Designing a nanobody against a bacterial hexapeptide-repeat transferase

The target was a bacterial transferase hexapeptide (six repeat-containing) protein, or possibly one domain of it: MHLSTGPEGRLVLGERVFLNSGVVVSAQRSIEIGDDCKIGDMTALYDSNFHQIEEGAEVGVAPVRLGRNVWLGRGVVVLPGVTIGDHSVVGAGSVVTAAIPPGVLAAGNPARVLRPLRCSEAFRRR

The starting nanobody, numbered sequentially along its chain, was: QVQLVESGGGLVQAGGSLRLSCAASGFTVGNYDMYWYRQAPGKEREWVAAISKNGGQTEYADSVKGRFTISRDNAKNTVYLQMNSLKPEDTAVYYCYVIPGKEYWGQGTQVTVSA

Here is the predicted structure of the unmutated complex.
């Protein structure tokens, strides 16, 4: 795994966070990962596009936040500005371009909510 | 400042219909995905329906699919939940939800469906 921050970047990991092989987390501004999250292998979290998309554009930078007990499958990409709510699951290979609300299964490119999950407030994934 | 205010709840007999409204302020409704959640007595809050920004693509929990319809009126900055064929199991407090930077919940509106 590769964890990095820029000069003004902030990366916060909660308790019992699991980051599998090949995970990349790159914080140029702010990335927060809540307690009990499980991040599948080869998953990438970026809060910056690093480069201009076109002449005259600014580099897009916006914070990324995962709530508590979030599970990201293998090979997920989380784009700048995304929040993923507590207890949600993102299916393997998904590209998350917009916020995911709490307590749902989401998947796809772009990721969309597929169904609710039964998660009590105390539920933790093993 | 973001604010969500739900209305339209009430007591209805099974098989009846209600239309919930979520009046939004502090952001433009059409620019964000909008959601309805509900919380039944003694249960955790659960997702019910979603409407995507701009194009208005909708998604529903299996328990309400075919009976509930989420919609949006951008001119009124309001999201709706049309609930048809109501069942006692639909009894809950219904909440509107959005993430325009950070998450916001409405105060909720009570829906009670009698047998």
């Amino acid at each position: 795994m590769h964890l990095s921050t820029g000069p003004e970047g902030r990366l916060v990991l909660g308790e019992r966070v699991f980051l599998n092989s090949g995970v990349v987390v790159s914080a140029q501004r702010s990335i927060e990962i809540g307690d009990d999250c499980k991040i599948g292998d080869m998953t990438a979290l970026y809060d910056s596009n690093f480069h201009q998309i076109e002449e005259g554009a600014e580099v897009g930078v916006a914070p990324v936040r995962l709530g508590r007990n979030v599970w990201l499958g293998r090979g997920v990409v989380v784009l700048p500005g995304v929040t993923i709510g507590d207890h949600s699951v993102v299916g393997a290979g998904s590209v998350v371009t917009a916020a995911i609300p709490p307590g749902v299964l989401a998947a796809g490119n772009p990721a969309r909510v597929l169904r609710p999950l039964r998660c009590s407030e105390a539920f933790r994934r093993r | 400042q973001v604010q969500l205010v739900e209305s339209g709840g009430g007591l209805v007999q099974a098989g009846g219909s209600l239309r919930l409204s979520c009046a939004a302020s502090g952001f433009t409704v059409g620019n964000y995905d909008m959601y309805w959640y509900r919380q039944a007595p003694g249960k955790e809050r659960e997702w019910v329906a979603a409407i995507s920004k701009n194009g208005g693509q909708t998604e529903y929990a299996d328990s309400v699919k075919g009976r509930f319809t989420i919609s949006r009126d951008n001119a009124k900055n309001t999201v709706y939940l049309q609930m048809n064929s109501l069942k006692p199991e639909d009894t809950a407090v219904y909440y509107c939800y959005v993430i325009p930077g950070k998450e916001y919940w409405g105060q909720g509106t009570q829906v009670t469906v009698s047998a």

All structures and binding effects were predicted from computer models of the interface, and none was measured.

In the first trial, Q57R in the binder's CDR2 was expected to lower affinity for the target. It replaced a neutral amide with a longer, positively charged side chain. Neither design docked convincingly, so no contact could account for the drop, and the starting sequence remained the baseline.

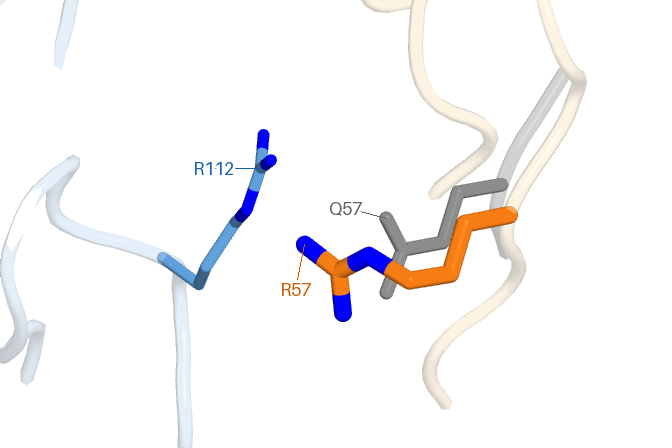
Q57R near target R112, with the old side chain in gray, the new one in orange and target residues in blue. Here and below, any dashes link polar atoms that lie close in one sampled model; the text goes by what most predictions agree on, which may be fewer bonds.

Y97H, in CDR3, appeared to impair predicted binding. Histidine kept a ring at this position but made it smaller and more polar. The model still could not place the binder reliably, and the tyrosine stayed.

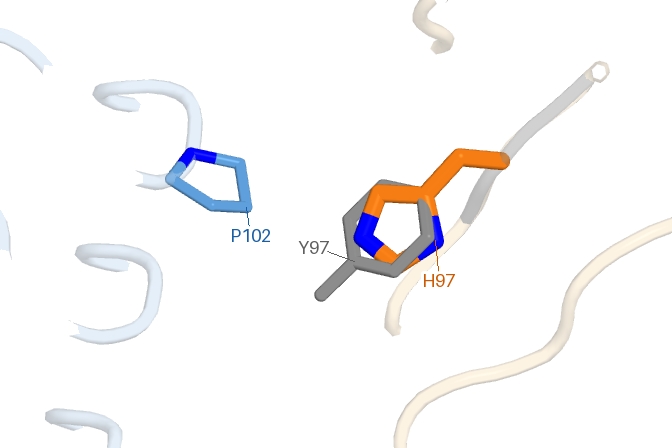
Y97H near target P102, with the old binder laid onto the new pose.

Relative to the baseline, I99L, also in CDR3, reduced modelled binding. The edit only moved the side chain's branch one carbon farther from the backbone. With both complexes uncertain, there was no structural explanation to offer.

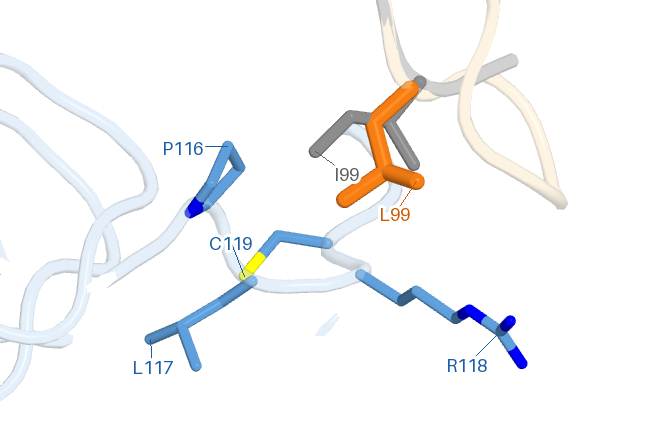
I99L near target P116, L117, R118 and C119, with the old binder laid onto the new pose.

Between the baseline and the CDR1 variant Y35I, the better predicted binder was the baseline. Exchanging the aromatic ring for a branched hydrocarbon left the binder without a well-defined site on the target.

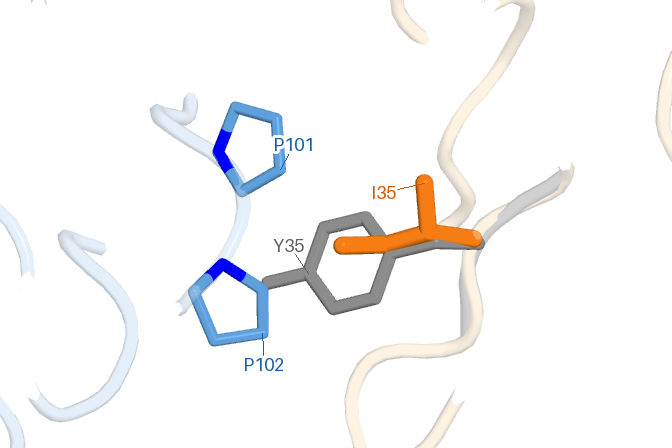
Y35I near target P101 and P102, with the old binder laid onto the new pose.

Y97S was expected to weaken affinity. Serine kept a hydroxyl but gave up the ring and most of tyrosine's nonpolar surface. The docking remained unresolved, so the loss could not be traced to any target residue.

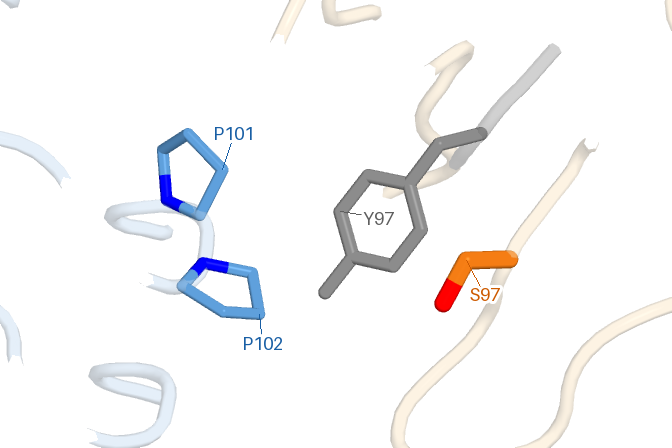
Y97S beside target P101 and P102.

Y35R appeared to hurt binding in the prediction. It put a long, flexible, positively charged side chain in place of the CDR1 ring, and no dependable binding mode emerged.

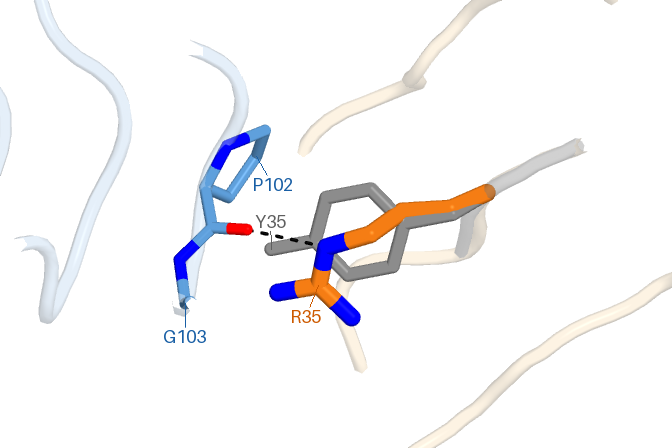
Y35R near target P102 and G103, with the old binder laid onto the new pose.

The predicted effect of Y35D was to reduce binding. A short, negative side chain did no more to settle the complex than the long, positive one had. The baseline was still the starting sequence.

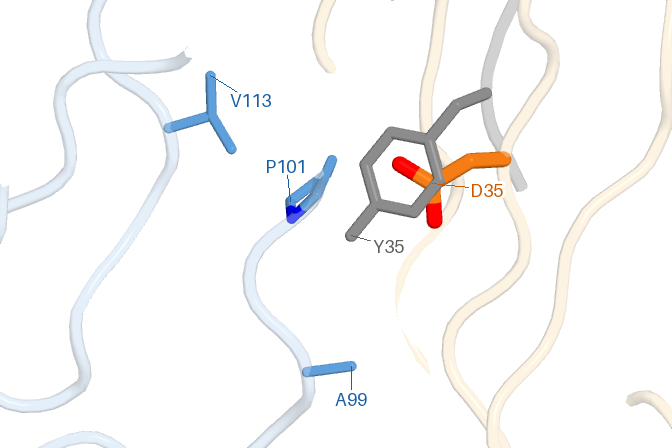
Y35D with target A99, P101 and V113.

Of the baseline and the Y35H variant, the better predicted binder was the variant, by a wide margin. Where tyrosine had given no trustworthy arrangement, the binder now docked with H35 lying against target P101. Flat rings pack well on proline, and the smaller imidazole may have fitted where tyrosine was too bulky. Y35H became the baseline.

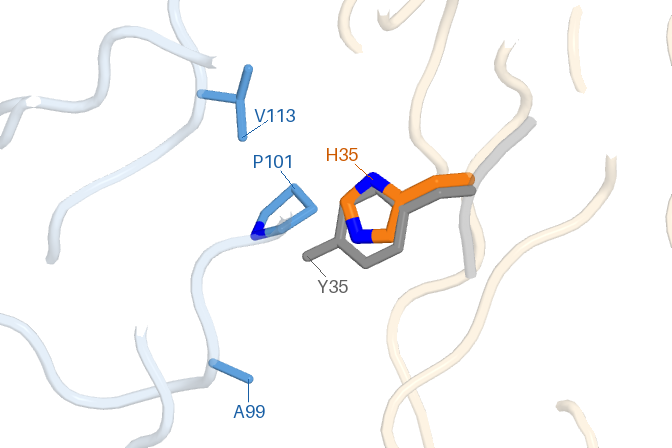
Y35H with target A99, P101 and V113.

N54G, in CDR2, was expected to leave affinity essentially intact. Neither asparagine nor glycine made a consistent contact with the target, so removing the side chain probably took nothing from the interface. The edit was not kept.

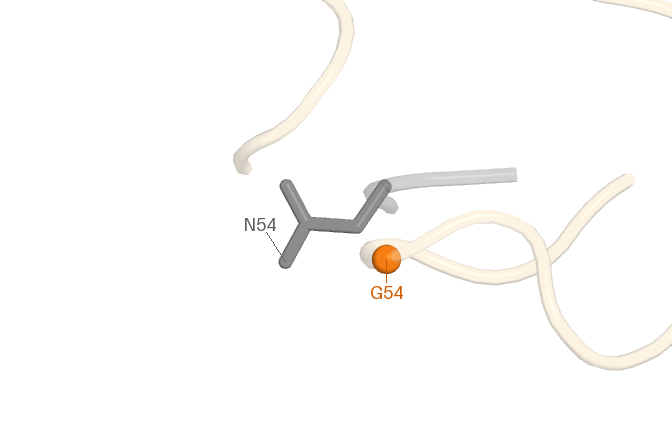
N54G, with no target residue close enough to draw.

H35M appeared to impair modelled binding severely. The histidine had rested on target P101, whereas with methionine the whole complex became uncertain again. Methionine is nonpolar but flexible, which suggested that the site needed a particular shape more than it needed hydrophobicity.

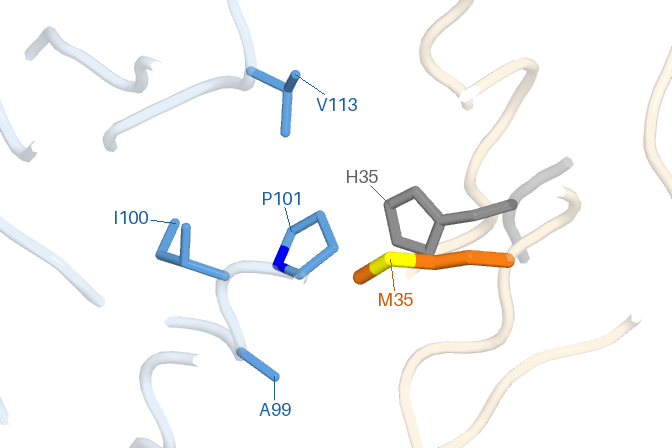
H35M with target A99, I100, P101 and V113.

Compared with the baseline, I99A cut predicted binding sharply. The binder's I99 had packed against A99 in a target loop, and trimming it to a methyl group left no reliable docking. Alanine was probably too short to fill the space between the two proteins.

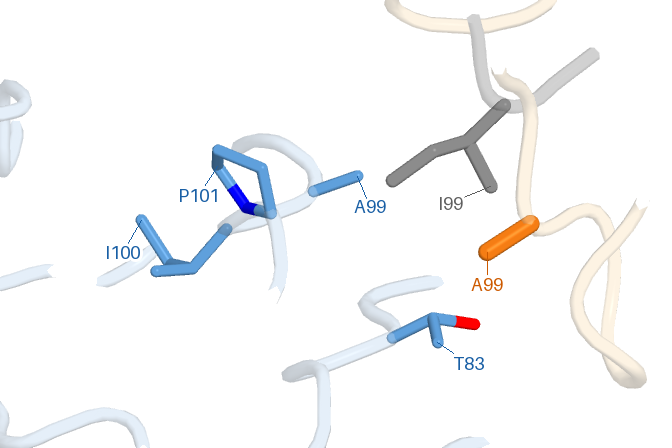
I99A with target T83, A99, I100 and P101.

Between the baseline and I99V, the model favored the variant as the better binder. Valine kept the contact with target A99 and added one with target T83, while in CDR2 the binder's Q57 came to rest against target R112. Valine retains isoleucine's branch next to the backbone but is one carbon smaller, which may have let the binder sit more snugly. I99V joined Y35H in the baseline.

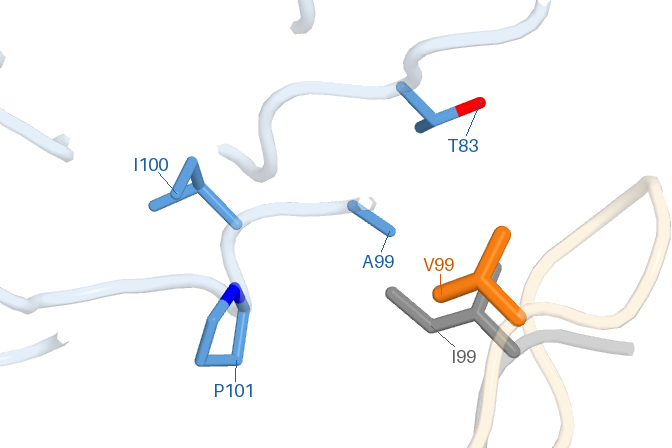
I99V with target T83, A99, I100 and P101.

V99L was expected to lower affinity substantially. Leucine touched the same target residues as valine, T83 and A99, so the contacts alone did not explain the loss. Taken with the isoleucine and alanine results, it suggested a tight space best filled by a small side chain branched at its first carbon.

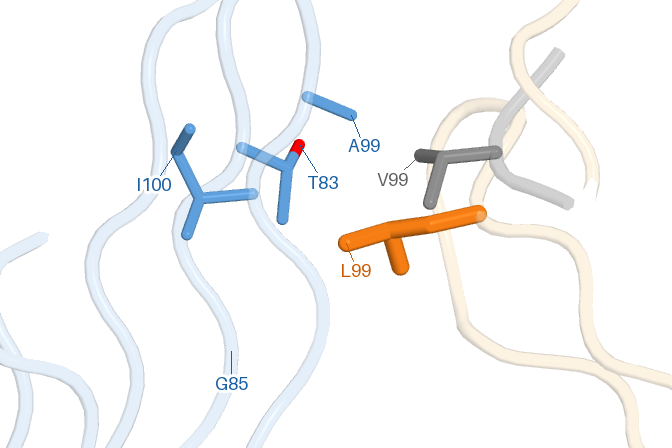
V99L with target T83, G85, A99 and I100.

H35N appeared to do great damage to predicted binding. The packing of H35 on target P101 gave way to a complex the model could not pin down. Asparagine can mimic some of histidine's hydrogen bonding but has no ring. Since tyrosine had also fared poorly, the likeliest requirement was a ring of about histidine's size.

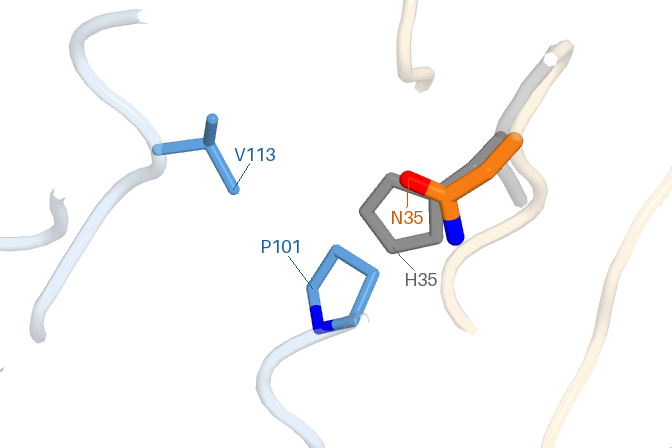
H35N with target P101 and V113.

Relative to the baseline, Y97G greatly reduced computed binding. The binder's Y97 had covered both target prolines, P101 and P102, and without a side chain there the docking was no longer dependable. Glycine probably left a hole in the nonpolar core of the interface, and it may also have loosened the base of CDR3.

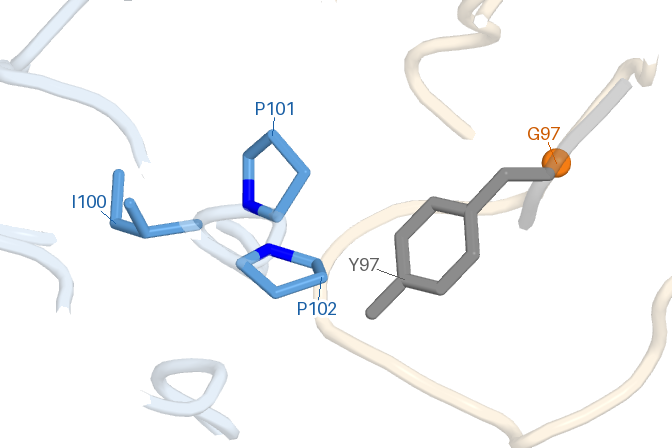
Y97G with target I100, P101 and P102, the two designs superimposed.

Of the baseline and Y97L, the stronger predicted binder was the variant. Leucine kept the contact with target P101 and gave up the one with target P102, which the binder's E103 now packed against. A compact hydrocarbon may have covered the first proline while making room for E103 at the second. That reading also fitted the earlier losses with polar histidine and serine, although those edits were made before the binder had a settled site. Y97L was carried into the baseline.

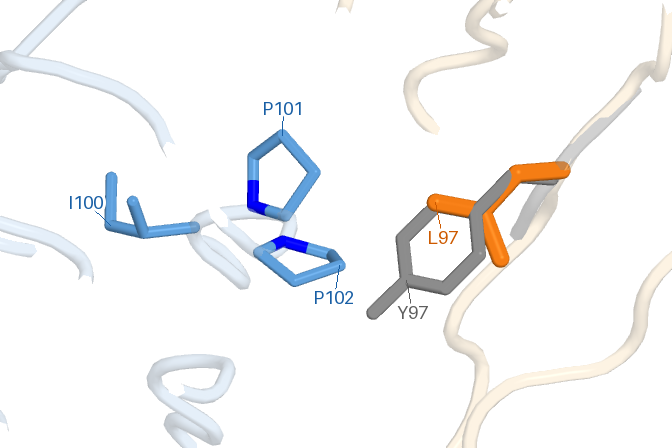
Y97L with target I100, P101 and P102.

K102R, in CDR3, was expected to leave affinity about where it was. The edit preserved the positive charge, and neither side chain engaged the target in a lasting way. The baseline kept its lysine.

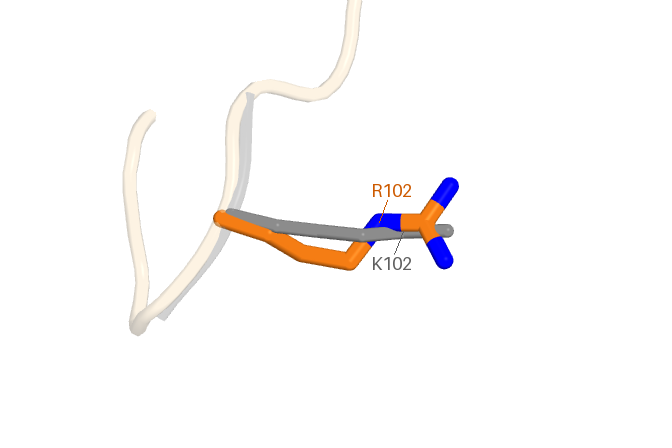
K102R, with no target residue close enough to draw.

G101L, in CDR3, appeared to impair predicted binding heavily. The binder's G101 made a backbone hydrogen bond to target T83, and leucine made it too, so that contact did not account for the result. Glycine can adopt backbone angles that other residues find costly, and leucine may have strained or crowded the loop. The glycine stayed.

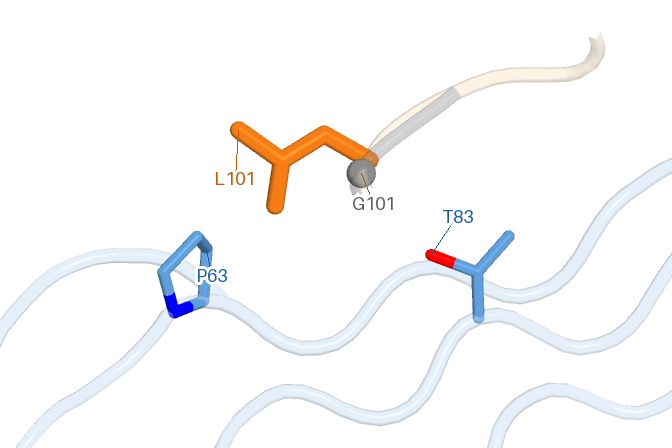
G101L with target P63 and T83.

The best design overall was Y35H+Y97L+I99V, which had a confidently modelled interface and was predicted to bind far better than the starting nanobody: QVQLVESGGGLVQAGGSLRLSCAASGFTVGNYDMHWYRQAPGKEREWVAAISKNGGQTEYADSVKGRFTISRDNAKNTVYLQMNSLKPEDTAVYYCLVVPGKEYWGQGTQVTVSA

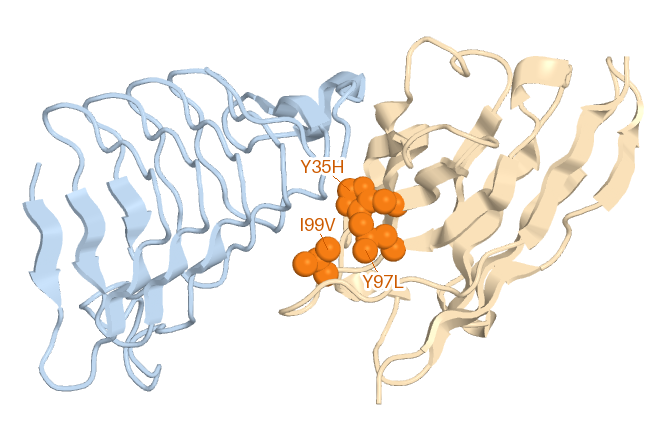
The final complex, with the target in pale blue, the binder in pale orange and the side chains that differ from the start as orange spheres.

For this target, the predictions favored close, mostly nonpolar packing around the loop carrying P101 and P102. The binder's H35, Y37 and L97 lay against target P101, and its Y37, E103 and W105 against target P102, with Y37 also hydrogen bonding to the P102 backbone. Nearby, binder V99 packed on target T83 and A99, and the backbone of binder G101 hydrogen bonded to T83.

On the target's strands, the binder's framework residue W47 spread over V104, V113, R115 and P116. Binder A61 also touched target P116, and binder E44 reached S120 in a target loop. The framework positions were never edited, so their importance was inferred from the model alone. Binder Q57 packed against and hydrogen bonded to target R112. A neutral polar side chain suits that partner, whereas arginine would bring two positive charges together, though Q57R was tried only while the docking was uncertain.

The models thus preferred a binder with a small histidine ring at 35, a medium-sized hydrophobe such as leucine at 97, a compact branched valine at 99 and glycine at 101. They disfavored tyrosine and every ringless replacement tried at 35, tiny or polar residues at 97, the smaller and larger alternatives to valine at 99, and leucine's bulk at 101. Binder positions 54 and 102 made no consistent contact, and the single edit tried at each made little predicted difference.